Q: The target is a chemotaxis protein of the MotB family from Leptospira interrogans.

Target sequence: MKHLSENQKKELDRLSDQANELENKLTDEIKKGQIRLKRFHDRLVINIDDKISFDSGSADLKKQILPALDKIKEILGNYPGNLIIIEGHTDNVPIRTKKFSDNWQLSGERALSVLHYFLESKILDPRNFSLAGYGEFQPIVSNDTPENRALNRRVDIVVVPR

Starting minibinder: SKFSKKQLKDFVQETYEDLREAIAEEEELTEEKREDKIDYFRGQAEIYKKMIEKILGEVDVDLEATTLKEIEKEIIKLLKKLQ

Backbone model:
Amino acid sequence: MKHLSENQKKELDRLSDQANELENKLTDEIKKGQIRLKRFHDRLVINIDDKISFDSGSADLKKQILPALDKIKEILGNYPGNLIIIEGHTDNVPIRTKKFSDNWQLSGERALSVLHYFLESKILDPRNFSLAGYGEFQPIVSNDTPENRALNRRVDIVVVPR
Amino acid sequence: SKFSKKQLKDFVQETYEDLREAIAEEEELTEEKREDKIDYFRGQAEIYKKMIEKILGEVDVDLEATTLKEIEKEIIKLLKKLQ
């Protein structure tokens, strides 16, 4: 069994408090399957469903997700020491539009749209953010069924204590 | 090929269902959103057409559809080919 330092225990408590606050404020969104919260020993992942967030082939945020993003933004602002990583993900179905030639580009631009929305209000420090687009190559489940592909189409907000 | 016939059938069916939803709400869309949806669904139809042509050994041909209903006709043809 590994002994935790006082500082490590403090950061775990802060992460747990943050996760509890998110669950309380996002109860309806979680119940509807629009947001999923995953707790790890060293990070928190806020999984945001693609369908409520974006139209097919688009990186423009839909109005329906904005209240949930506002709640997340407010809570993240209460914990200013965290690194925040915004990750875009797709399923394995290829796309090609005038704006996006592949899922790499789509996932990166979707992550960027969320980042821009968080930074508009100037509540959050941009020095704590990073951005990644993973295309189809970091699935959370296999892409073998429509239901599984829907779970892979997401934006993850990864909260890492420092 | 990268995808099985079964997977391709699933992709085309899912796109068909999404396209029907887009057609049903078409009159509520701004012109910009309608054009974005046309671009997306045309792109998907072209991609699926290329995949089907590779399975059948034929050369790929671009799609000349300008409305969601024209794209729906093409998607229905693709579903029939995958039967």

A: Every structure and binding outcome discussed here is a computational prediction, not a measurement.

Q: Is the binder's Glu26→Asp mutant predicted to gain or lose affinity?

A: It gains predicted affinity and becomes the parent sequence. The mutation shortens an acidic side chain in helix 1. Neither version makes steady contact with the target, so the contacts do not explain the gain.

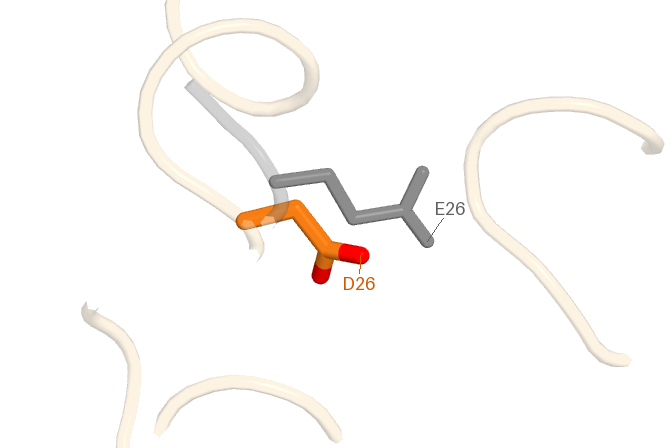
Glu26→Asp, with the old side chain gray and the new one orange; target residues, blue in close-ups, are too distant to appear here. These views use one predicted model apiece and draw its polar contacts as dashes; the discussion ignores those that don't recur across predictions.

Q: Is Gly43→Ser expected to improve affinity?

A: No, predicted affinity falls sharply. Gly43, in helix 2, just grazes the target's Arg96, and the serine mutant cannot be placed reliably on the target. There may be no room here for even a small side chain.

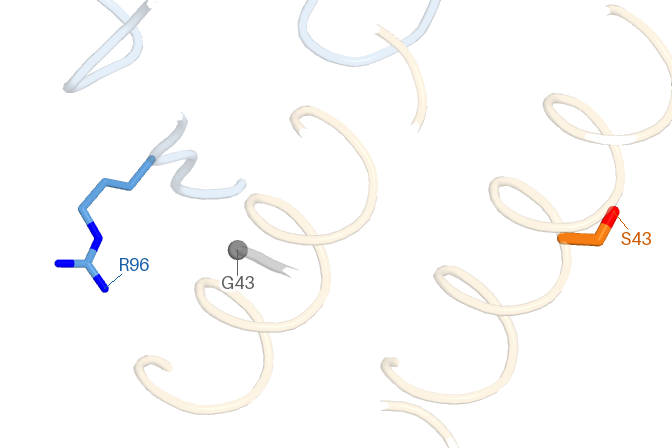
Gly43→Ser, shown with target Arg96.

Q: Do the predictions class Tyr40→Leu as affinity-enhancing, affinity-reducing or neutral?

A: Strongly affinity-reducing, as modelled. Tyr40, in helix 2, lies against the target's loop residues Ser56, Gly57 and Thr97. Leucine keeps those neighbours, but binder Glu21 loses its salt bridge to target Lys51. A flat ring probably covers this surface better than a branched side chain, since glycine leaves the target's backbone exposed.

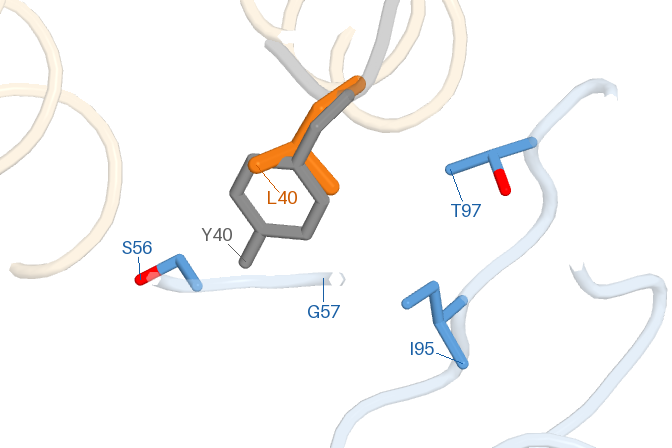
Tyr40→Leu, with target Ser56, Gly57, Ile95 and Thr97.

Q: Would Asp10→Pro be expected to make the binder stickier?

A: No, it is predicted to be much less sticky. Asp10 brushes the target's Asp144, Pro146 and Arg149, whereas proline brushes only Arg149. The binder also loses Glu46's salt bridge to target Arg96 and Tyr48's contact with target Val93. Proline cannot donate a backbone hydrogen bond, so it may distort helix 1.

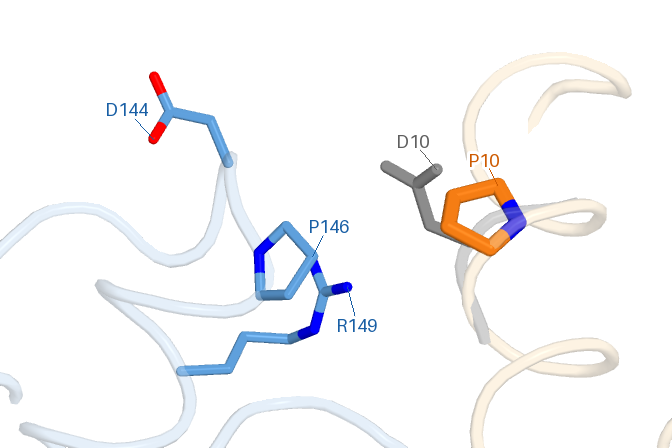
Asp10→Pro, with target Asp144, Pro146 and Arg149.

Q: Does Lys37→Asn gain or lose predicted affinity against the parent sequence?

A: Neither; computed affinity is about the same, and Lys37 stays. Its salt bridge from helix 2 to target Asp55 disappears in the mutant, but binder Lys33 takes over that partner, which may compensate. The bridge from binder Glu46 to target Arg96 also goes, suggesting that it is dispensable.

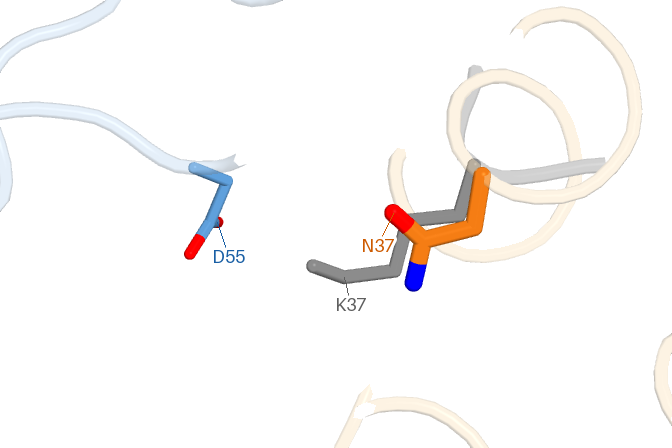
Lys37→Asn, beside target Asp55.

Q: Is Leu56→Glu a gain-of-affinity mutation in the predictions?

A: No, predicted affinity is essentially unchanged, and the mutation is not kept. Neither residue steadily contacts the target from this spot in helix 2, which may be why a charge can replace a hydrophobic group.

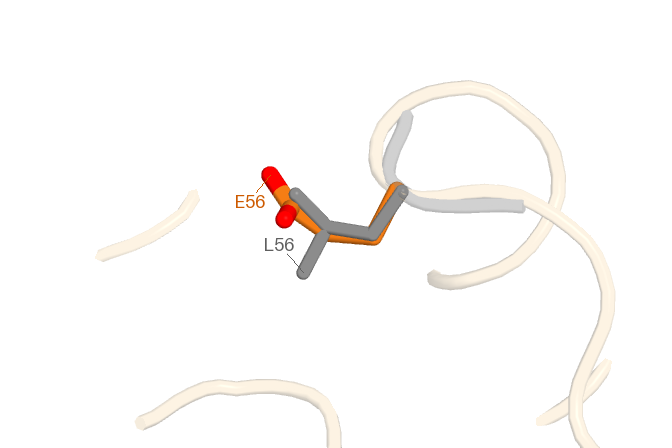
Leu56→Glu, with no target residue near enough to show.

Q: How would you classify Tyr48→Ile?

A: It is predicted to be strongly affinity-reducing. Tyr48, in helix 2, rests against target Val93, and with isoleucine the binder has no dependable placement. The shorter side chain may not reach Val93, so hydrophobicity alone seems insufficient.

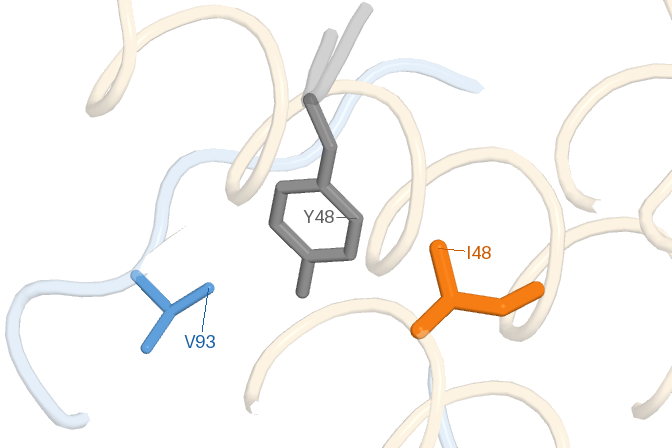
Tyr48→Ile, shown with target Val93.

Q: Does Ile47→Met make the modelled binder stickier?

A: No, it is predicted to be less sticky. Ile47, in helix 2, sits against target Pro94 and Ile95. Methionine touches both and Arg96 too, but binder Met51 loses contact with Pro94, and binder Glu46 loses its bridge to Arg96. The longer chain may unsettle its neighbours, so an extra contact need not mean a better fit.

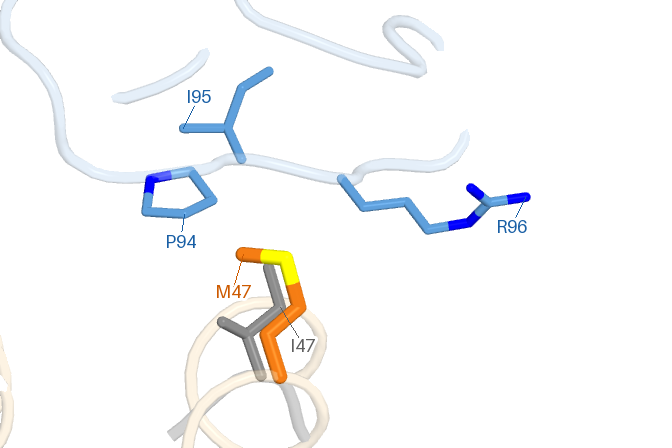
Ile47→Met, with target Pro94, Ile95 and Arg96.

Q: Does predicted affinity rise or fall with Phe11→Met?

A: Neither; it is roughly conserved in the prediction, and the parent sequence stands. Phe11, in helix 1, presses against target Val93 and Arg149, while methionine keeps only Val93. Two additions may offset that loss: binder Phe3 meets target Asn92, and binder Asp18 forms a salt bridge with target Lys51.

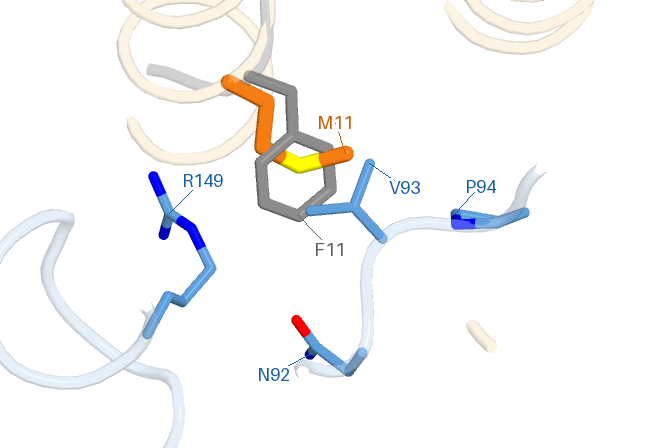
Phe11→Met, with target Asn92, Val93, Pro94 and Arg149.

Q: Is Phe11→Ala expected to bring a gain in affinity?

A: No, it greatly reduces predicted affinity. With the ring that meets target Val93 and Arg149 cut back to a methyl group, no convincing binding arrangement emerges. Alanine is probably too small to fill the space.

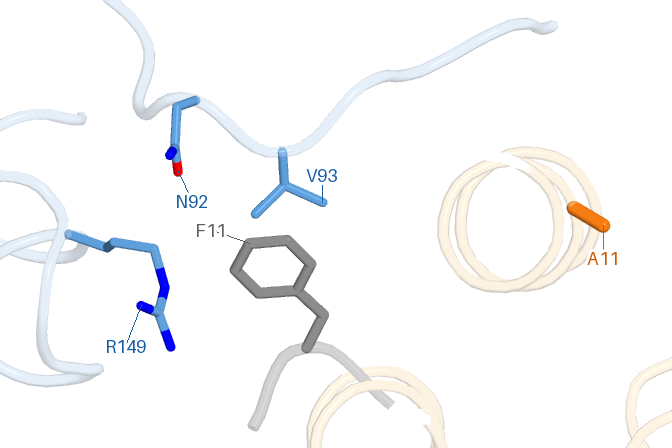
Phe11→Ala, with target Asn92, Val93 and Arg149.

Q: Is Tyr40→Ile computed to be enhancing, reducing or neutral?

A: Strongly affinity-reducing in the prediction. Tyrosine's contacts with target Ser56, Gly57 and Thr97 vanish, and isoleucine finds no steady partner. The binder shifts, and its Glu46 loses the bridge to target Arg96. Together with the leucine result, this suggests that an aliphatic side chain is a poor substitute for the ring.

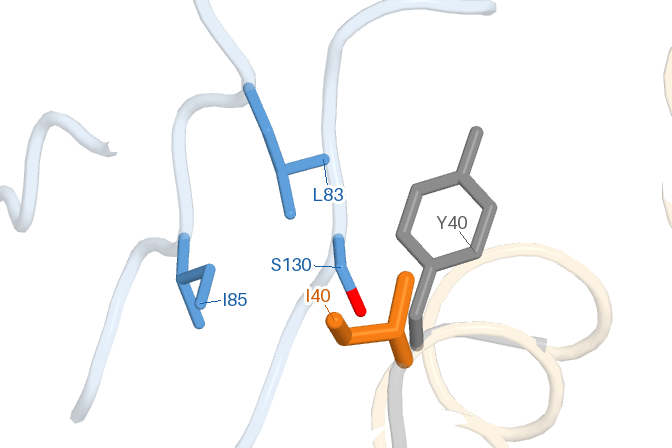
Tyr40→Ile, with target Leu83, Ile85 and Ser130.

Q: Should we expect Phe11→Ile to make the binder stickier?

A: Yes, it is predicted to be stickier, and it joins Asp26 in the parent sequence. Isoleucine keeps both target partners, Val93 and Arg149, while binder Phe3 gains target Asn92 and binder Asp18 bridges to target Lys51. Methionine brings those same additions without a gain, so isoleucine's advantage may lie in allowing them while still touching Arg149.

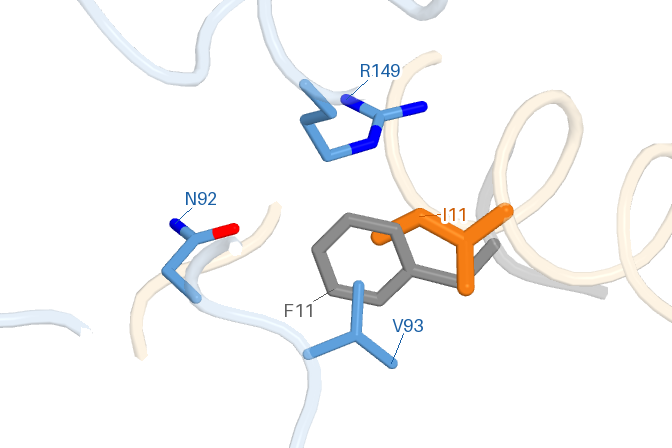
Phe11→Ile, with target Asn92, Val93 and Arg149.

Q: Against this new parent sequence, does Asp39→Thr gain or lose predicted affinity?

A: It loses predicted affinity. Asp39, in helix 2, nestles against target Thr97 and Lys98 and hydrogen-bonds to the Lys98 backbone. Threonine still touches Lys98 but loses both Thr97 and the hydrogen bond, perhaps because it lacks the carboxylate's reach and geometry.

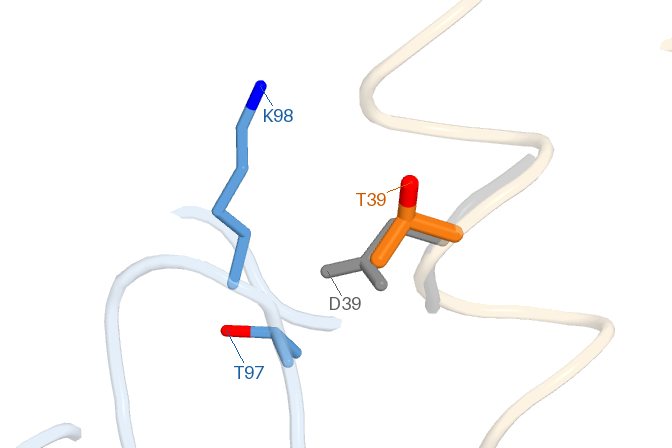
Asp39→Thr, with target Thr97 and Lys98.

Q: Is Gln7→Glu predicted to improve affinity?

A: No, computed affinity hardly changes, so Gln7 stays. From helix 1, glutamine skims target Asp144 and Arg149, and glutamate skims only Asp144. These contacts are probably too peripheral for the added charge to matter.

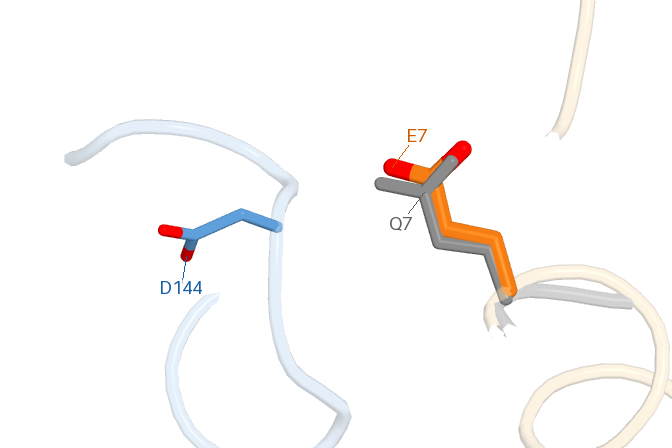
Gln7→Glu, beside target Asp144.

Q: Which class does Ile11→Arg fall into?

A: It is predicted to be strongly affinity-reducing, so Ile11 stays. Isoleucine fits against target Val93 and Arg149, whereas the arginine mutant settles into no trustworthy position on the target. A long, positively charged side chain probably suits neither the nonpolar valine nor the like charge of Arg149.

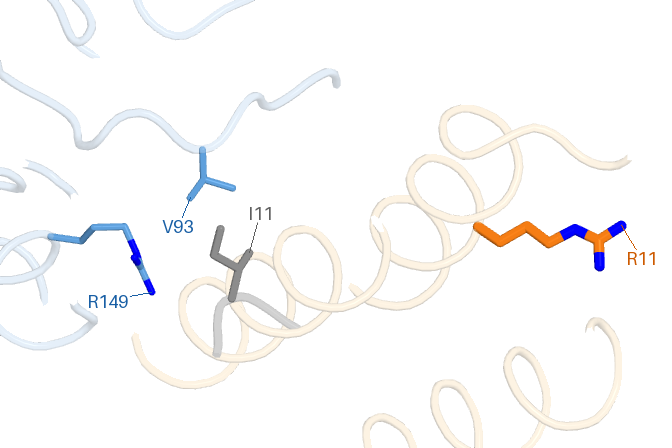
Ile11→Arg, with target Val93 and Arg149.

Q: Is Lys2→Glu expected to make the binder stickier?

A: No, it is predicted to be about equally sticky and is not carried forward. This loop position near the binder's N-terminus has no steady target partner with either charge, which likely explains the tolerance.

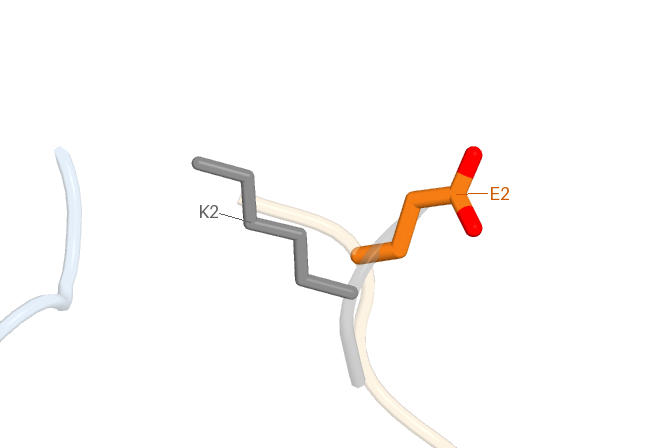
Lys2→Glu, with no target residue close enough to appear.

Q: Which sequence comes out best overall?

A: The Glu26→Asp + Phe11→Ile mutant, which is predicted to bind far better than the starting minibinder and has a confidently modelled interface.

Final sequence: SKFSKKQLKDIVQETYEDLREAIAEDEELTEEKREDKIDYFRGQAEIYKKMIEKILGEVDVDLEATTLKEIEKEIIKLLKKLQ

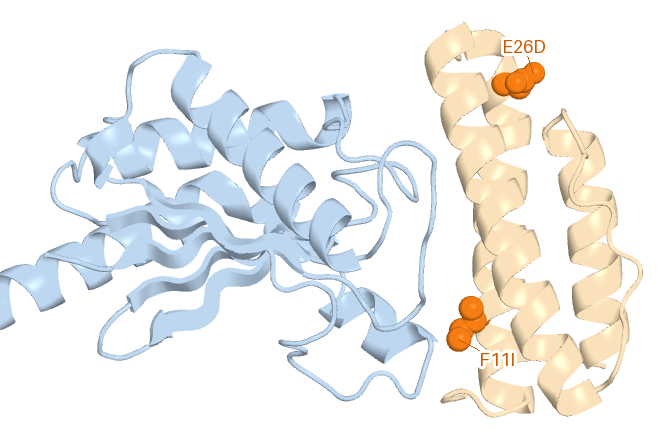
The whole final complex, with the target pale blue, the binder pale orange and the side chains changed by Glu26→Asp + Phe11→Ile as orange spheres.

Q: What does this target want from a binder?

A: The predictions favor a close fit around the target's loop from Asn92 to Lys98, largely supplied by binder helix 2. They prefer the rings of Tyr40 and Tyr48, a bare glycine at 43, isoleucine over methionine at 47, and Asp39 to hydrogen-bond with the target's backbone. In helix 1, they favor a sizeable hydrophobic side chain at position 11 against target Val93 and Arg149, with isoleucine the best of those tried.

Modelled salt bridges surround this core, joining binder Glu14 to target Arg149, binder Asp18 and Glu21 to target Lys51, binder Glu32 and Asp36 to target Lys99, and binder Lys37 to target Asp55. Of these binder residues only Lys37 is mutated, and it appears replaceable.

The predictions disfavor branched aliphatic side chains in place of either tyrosine, serine at 43, threonine at 39, proline at 10, and alanine or arginine at 11.